Nanobody design against a CBS domain-containing protein from Actinomadura

The target was a CBS domain-containing protein from Actinomadura, or possibly one domain of it, and the binder was a 123-residue nanobody.

Target sequence: MAGSGFLVGPDGVRVEPVELQPVDVAYARRRHRDAKPGDVFFLVTRHGRLLGYCRDIEEVAELVDLRLLHGPDDAAESGGAAG

Starting nanobody: QLQLQESGPGLVKPSETLSLTCTVSGGSVSSGYYFWGWIRQPPGKGLEWIGDIYNGVSTYYNPSLENRVTISVDTSKNQFSLKLSSVTAADTAVYYCARSKITPERFYYIDVRGQGTLVTVSS

Backbone model:
Amino acid sequence: MAGSGFLVGPDGVRVEPVELQPVDVAYARRRHRDAKPGDVFFLVTRHGRLLGYCRDIEEVAELVDLRLLHGPDDAAESGGAAG
Amino acid sequence: QLQLQESGPGLVKPSETLSLTCTVSGGSVSSGYYFWGWIRQPPGKGLEWIGDIYNGVSTYYNPSLENRVTISVDTSKNQFSLKLSSVTAADTAVYYCARSKITPERFYYIDVRGQGTLVTVSS
């Protein structure tokens, strides 16, 4: 899982670091009351729908099965190289 | 503090399987939320990621190698291993084992790396 800026999984799952914009902050504050614009979180989505804003990989593990995630260098779930 | 040490044969014949072991000391290979993996550097070339194992069961492999690579963990020996089958001269490289993390700020990065071991594929 190297060289990629985000993770993908089956069923359209995507995990990517995002710098919080003001519109994100309200969602992030549902779990992390101290979240503020400019903080960096993992954004977890499935088919483009929000699953959650996660401060670390442990929180991501609560939402998705980490065993099924891979870098986007794996272009067809089993392709692509990370660097 | 955690240290990693590669071991295994330095010379492998073409078509055979390259087999390396990484011994973890000063910590546990079973620690959660770390990736345990392998990278290599062929002579005169850049570093190439081979693969990682996460949580003892989830494997992630470089797609260009994935049909030849197996990474596994032996928790009783506090070790993890690389097997690369059907080697050719192109697999000659310095092989490093590594522990890696993922955070939103830095994403994936190597936290601890071994010293490296040269493996030569030669008739």
């Amino acid at each position: 899982m190297a060289g990629s800026g985000f993770l993908v999984g089956p069923d359209g799952v995507r995990v990517e670091p995002v710098e919080l914009q003001p519109v994100d902050v309200a969602y992030a504050r549902r779990r992390h009351r101290d979240a503020k614009p400019g903080d960096v979180f993992f954004l977890v989505t499935r088919h483009g729908r929000l699953l959650g804003y996660c401060r670390d990989i442990e929180e991501v593990a609560e939402l998705v099965d980490l065993r099924l995630l891979h870098g986007p260098d794996d272009a067809a779930e089993s392709g692509g190289a990370a660097g | 503090q955690l240290q990693l040490q590669e071991s295994g044969p330095g010379l492998v014949k073409p078509s055979e399987t390259l087999s390396l072991t990484c011994t973890v000391s000063g910590g546990s290979v079973s620690s959660g939320y770390y990736f345990w993996g392998w990278i290599r550097q062929p002579p005169g070339k850049g570093l190439e990621w081979i693969g990682d194992i996460y949580n003892g069961v989830s494997t992630y492999y470089n797609p260009s190698l994935e049909n030849r690579v197996t990474i596994s963990v032996d928790t009783s020996k506090n070790q993890f291993s690389l097997k690369l089958s059907s080697v050719t001269a192109a697999d000659t490289a310095v092989y490093y084992c590594a522990r890696s993390k993922i955070t939103p700020e830095r994403f994936y990065y190597i936290d601890v790396r071994g010293q490296g071991t040269l493996v030569t594929v030669s008739s």

The site on the target included strand residues L7, P17 and V40 to F42, helical residues I57, E58, L66 and R67, and loops at the N terminus and around L69 to G71. Numbering is sequential along each chain and follows no antibody scheme. All structures were predicted, and the binding outcomes were computed from them, not measured. Each mutant was made from, and compared with, the best nanobody so far, called the parent sequence.

With F to I at position 107 and Y to F at position 108, both in CDR3, the predicted association with the target seemed to deteriorate. Neither the starting nanobody nor this mutant could be placed reliably on the target, so no contacts explained the decline.

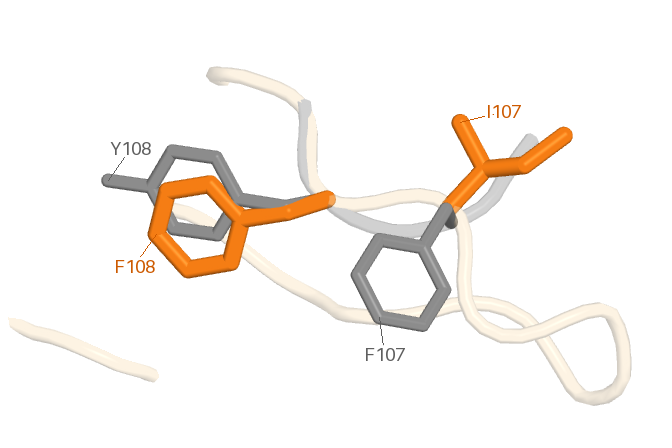
F to I at position 107 and Y to F at position 108, with the old binder laid onto the new pose, old side chains gray, new ones orange, and no target residue (otherwise blue) near enough to draw. Only one of the repeated predictions is pictured each time, with dashes for its possible hydrogen bonds; a bond that most other predictions lack is treated as absent in the text.

Swapping P to V at position 104 and Y to W at position 108 was expected to weaken the complex. The pair removed a backbone constraint from CDR3 and enlarged an aromatic side chain, but the binding position remained uncertain.

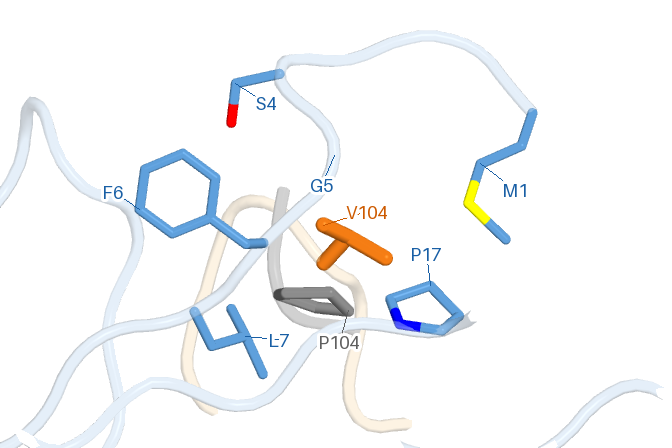
P to V at position 104, with the old binder laid onto the new pose, near target F6, L7 and P17.

Predicted binding by the mutant with Y to N at position 60, in CDR2, and Y to P at position 108 trailed that of the parent sequence. Two aromatic rings were lost together, and without a dependable pose neither swap could be singled out.

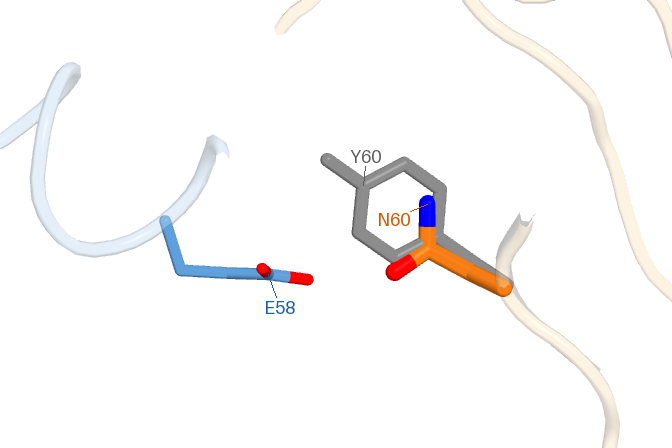
Y to N at position 60, with the old binder laid onto the new pose, near target E58.

According to the model, T to F at position 103 likely diminished binding. A large ring replaced a small polar side chain in CDR3, but its surroundings were too uncertain to suggest a cause.

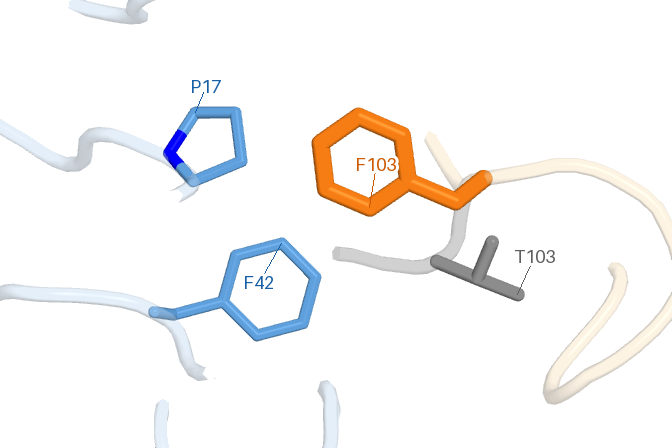
T to F at position 103, with target P17 and F42.

When it came to Y to E at position 108, modelled binding got worse. This swap, made alone, put a negative charge in CDR3 and still left the nanobody without a settled place on the target.

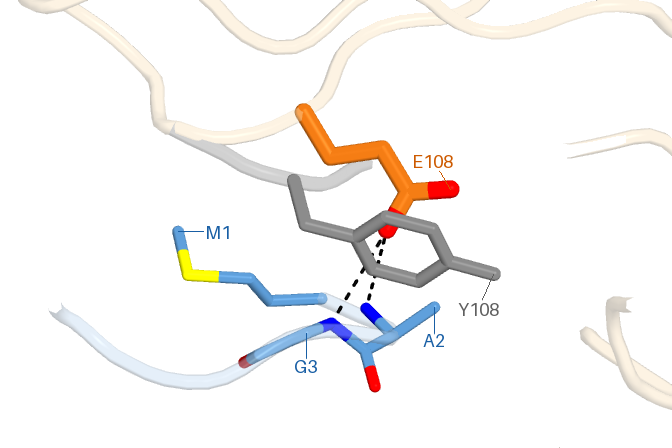
Y to E at position 108, with target M1, A2 and G3.

The likely effect of S to Y at position 58 and I to F at position 102 was weaker predicted binding. The swaps added aromatic bulk to CDR2 and CDR3 respectively, and again there were no trustworthy contacts to interpret.

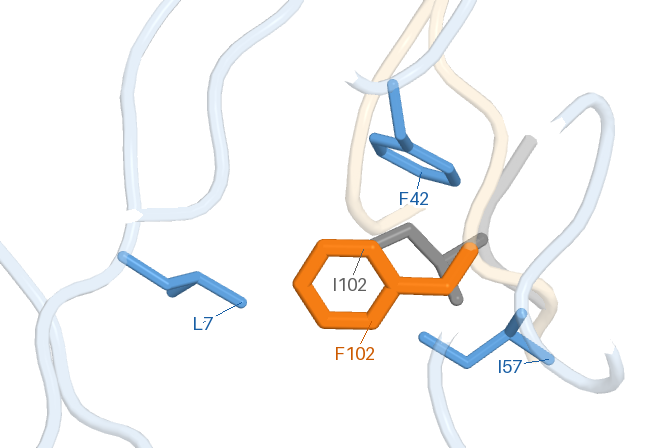
I to F at position 102, with target L7, F42 and I57.

With P to R at position 104 and E to Y at position 105, the computed association appeared to deteriorate. CDR3 became more positive and lost its proline, but no well-defined complex emerged to show whether either change mattered.

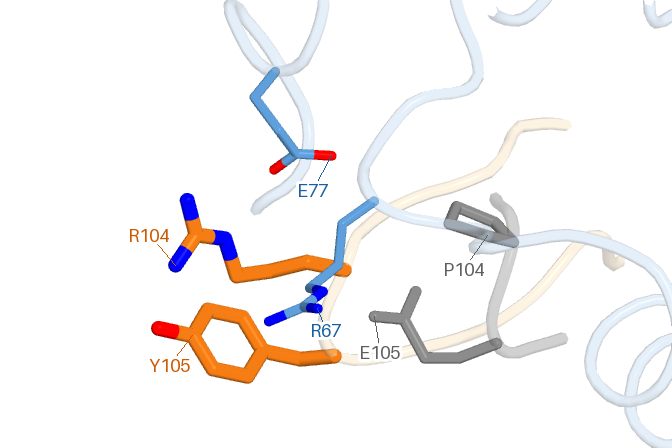
P to R at position 104 and E to Y at position 105, with the old binder laid onto the new pose, near target R67 and E77.

Swapping Y to K at position 33, in CDR1, was expected to leave the complex about as strong as before. The placement was unreliable with either residue, so this said little about what the position preferred. The starting nanobody remained the parent sequence.

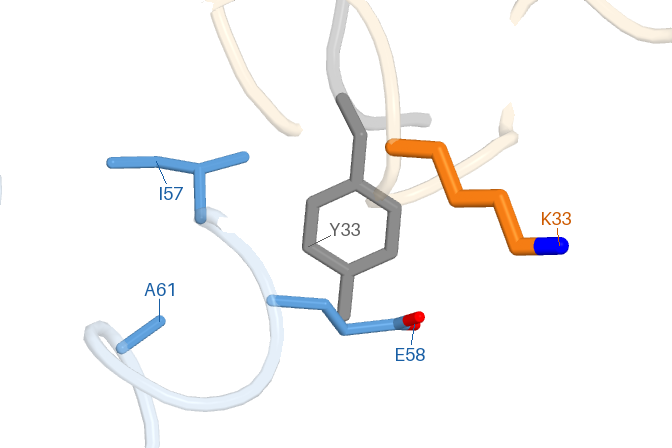
Y to K at position 33, with target I57, E58 and A61.

Predicted binding by the mutant with Y to F at position 54 and N to A at position 55 surpassed that of the parent sequence. The nanobody now took up a credible pose, with CDR2 residues F54 against target L66 and A55 against target R67. Both swaps removed polar groups, which plausibly suited a surface formed by a leucine and the hydrocarbon stem of an arginine. Their separate contributions were unknown, and both were carried forward.

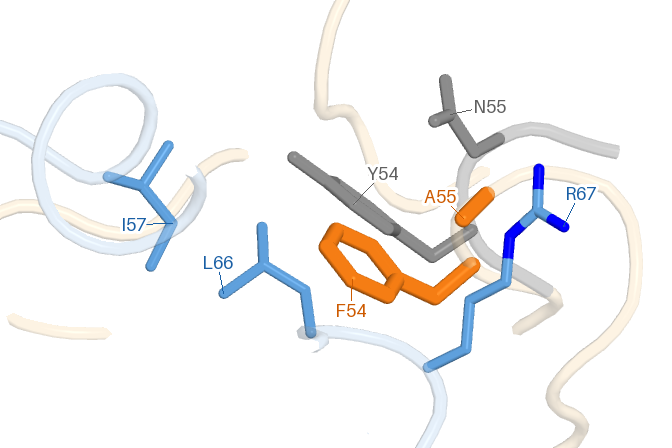
Y to F at position 54 and N to A at position 55, with target I57, L66 and R67.

From what the model said, F to W at position 107 likely enhanced binding by a large margin. In CDR3, F107 had rested against target G3, G5, F6, L7, P17 and F42, and W107 kept all of these except G3. Since it gained no new partner, the larger indole may simply have covered this mostly nonpolar patch better.

CDR2 also engaged more fully. Binder A55 reached target L66, binder Y60 met target L7, and binder S58 gained a hydrogen bond to the backbone of target L69. In CDR1, Y33 lost its contact with target A61. Part of the benefit may therefore have come from a better seating of the whole nanobody. This mutant became the parent sequence.

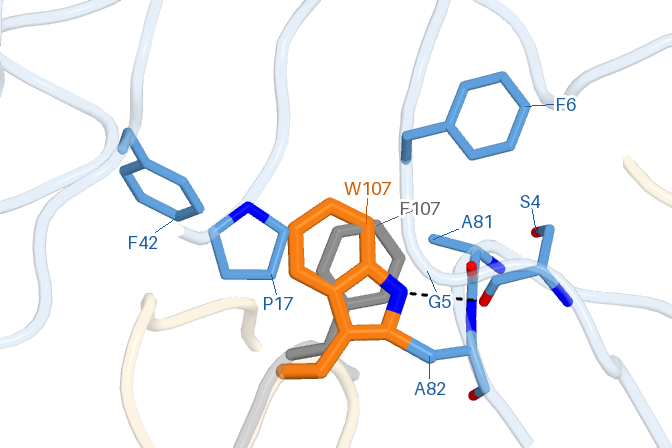
F to W at position 107, with target G5, F6, P17 and F42.

As for G to I at position 32, in CDR1, predicted binding stayed about where it was. The glycine had only grazed target L66, whereas the isoleucine sat against it. However, binder S58 lost its hydrogen bond to the backbone of target R67, and binder Y60 parted from target L7. The gain and losses may have cancelled, and the swap was not kept.

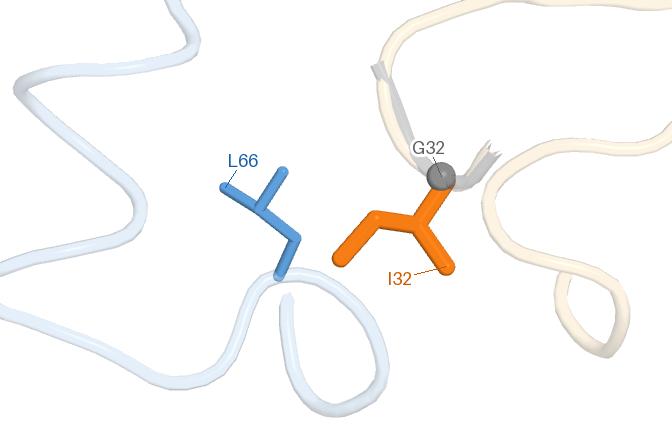
G to I at position 32, with target L66.

The likely effect of S to E at position 58 was that modelled binding got weaker. The serine had formed hydrogen bonds to the backbone of target R67 and L69. The glutamate lay against target H70 instead, and nearby binder Y60 lost its packing with target L7 and G71. A short hydroxyl side chain can donate a hydrogen bond to a backbone carbonyl, which a longer, charged carboxylate cannot, and this probably favored serine. S58 was retained.

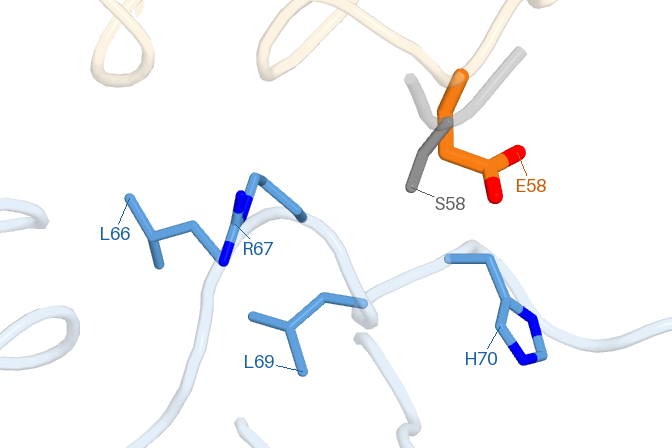
S to E at position 58, with target L66, R67, L69 and H70.

With I to F at position 102 and Y to M at position 108, the predicted association deteriorated sharply. Binder I102 had nestled against target F42 and I57, while Y108 had no consistent partner, and the mutant could no longer be placed reliably. A rigid ring at 102 may have crowded that hydrophobic spot. The earlier mutant containing F102 had also fared worse, but neither tested it alone.

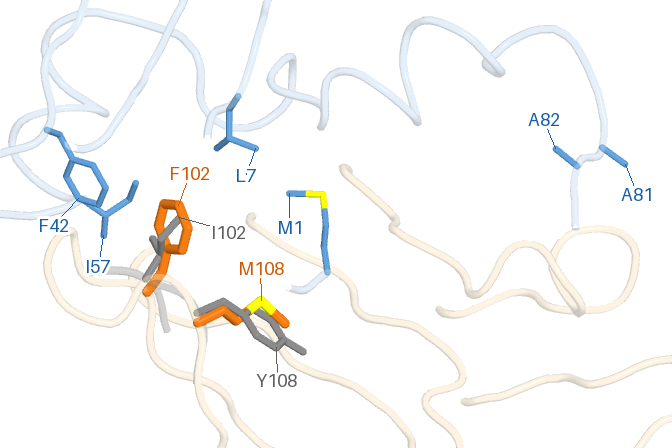
I to F at position 102 and Y to M at position 108, with target M1, L7, F42 and I57.

Swapping D to S at position 52 and I to V at position 102 was expected to weaken the complex. In CDR2, D52 had made no lasting target contact, and S52 only brushed target M1. The shorter V102 kept target F42 but lost I57. The pose also shifted, and binder S58 lost its bond to the backbone of target R67. Valine may have been too small to span the patch, although the swap at 52 could have contributed. Neither was kept.

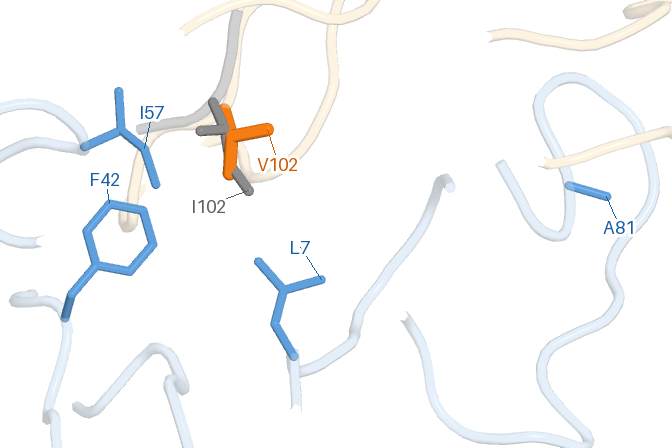
I to V at position 102, with target L7, F42 and I57.

Computed binding by the mutant with Y to D at position 33 and E to R at position 105 trailed far behind that of the parent sequence. Binder Y33 had lain across target I57, E58 and L66, whereas E105 had only skimmed target V40. No dependable pose survived the swaps. Losing the ring and bringing an acid close to target E58 was a plausible cause, but the charge reversal in CDR3 could not be excluded.

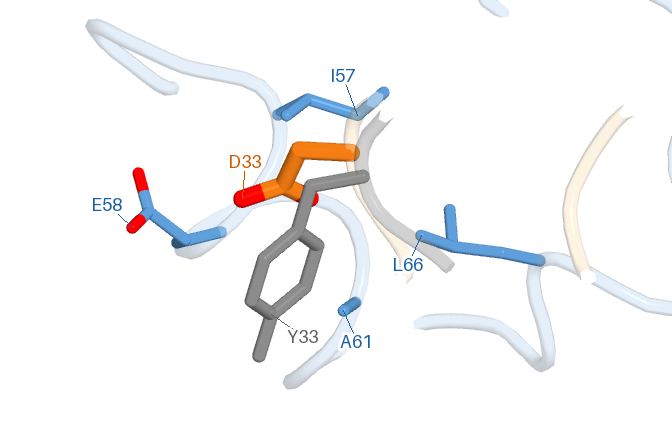
Y to D at position 33, with the mutant laid onto the earlier pose, near target I57, E58, A61 and L66.

According to the model, D to L at position 52 and P to Y at position 104 likely diminished binding greatly. Binder P104 had fitted against target V40, F41, F42 and R55, while D52 had no regular partner. The mutant's position on the target became uncertain. Tyrosine may have been too bulky for the strand surface, or CDR3 may have needed proline to hold its shape, though the leucine could also have been responsible. The parent sequence was unchanged.

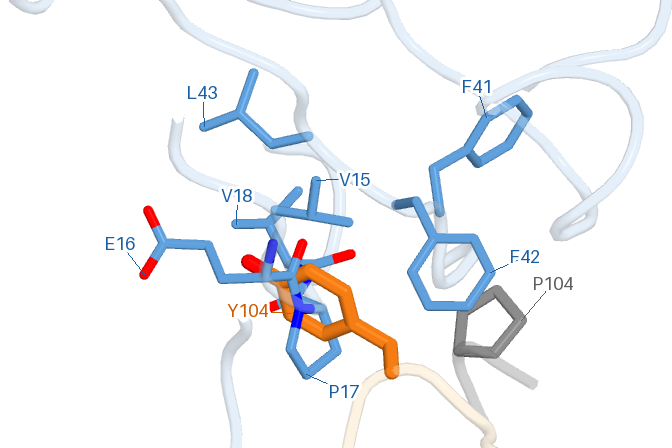
P to Y at position 104, with the mutant laid onto the earlier pose, near target V15, P17, F41 and F42.

When it came to Y to N at position 60 and Y to L at position 108, predicted binding got better. Binder Y60 had leaned on target L7, H70 and G71 and formed hydrogen bonds to the backbone of L69 and G71. N60 kept only the bond to G71. Meanwhile binder L108 settled against target A2, where Y108 had made no stable contact. The pose shifted, and binder S58 gave up its bond to the backbone of target R67.

The contacts alone did not explain the gain, though the new nonpolar contact or the adjusted pose may have outweighed the losses. N60 had earlier appeared in a poorer mutant, alongside P108 and on a different parent sequence, so its own value remained unclear. Both swaps were carried forward.

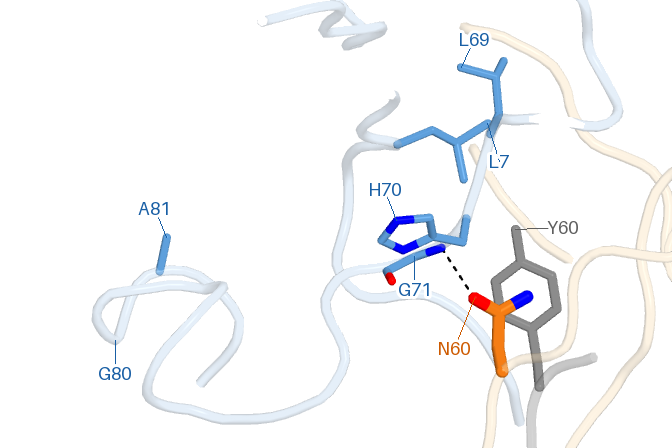
Y to N at position 60, with target L7, L69, H70 and G71.

That mutant was the best design overall. It differed from the start by F54, A55, N60, W107 and L108, had a confidently modelled interface, and was predicted to bind far better.

Final nanobody: QLQLQESGPGLVKPSETLSLTCTVSGGSVSSGYYFWGWIRQPPGKGLEWIGDIFAGVSTNYNPSLENRVTISVDTSKNQFSLKLSSVTAADTAVYYCARSKITPERWLYIDVRGQGTLVTVSS

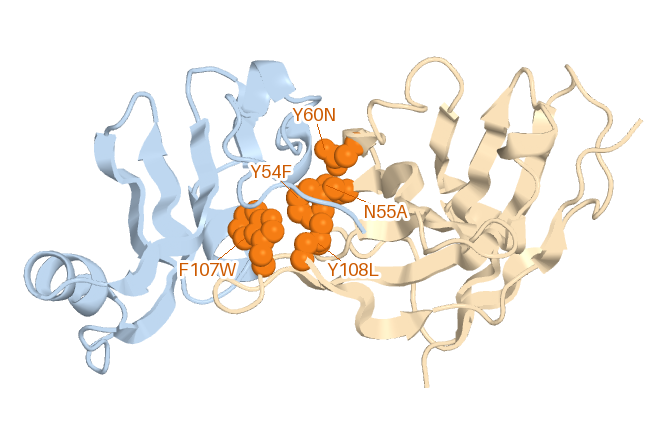
The whole final complex, with the target pale blue, the binder pale orange and side chains that differ from the start as orange spheres.

The predictions favored a binder that covered two neighboring, largely hydrophobic patches. On the first, around target L7, P17 and F42, CDR3 supplied a large aromatic at 107, a medium branched side chain at 102 and a compact proline at 104. W107 had the clearest support, since its large gain came from a single swap. On the second, around target I57, L66 and R67, the binder presented aromatic Y33 and F54 and the smaller nonpolar A55 and V57. Around these patches, short polar side chains at binder positions 58 and 60 bonded to the backbone of target L69 and G71, while binder L108 and framework W49 met target A2 and M1.

The predictions argued against glutamate at binder position 58 and gave no reward for extra bulk at 32. Less certainly, because the swaps came in pairs, they disfavored a larger or smaller residue at 102, replacing the proline at 104, and an acid at 33. Glutamate at 108 and phenylalanine at 103 were also unfavorable, though tested only in the starting nanobody. Overall, they favored nonpolar side chains closely matched in size to the hydrophobic surface, with small hydrogen-bonding ones where the target's backbone was exposed.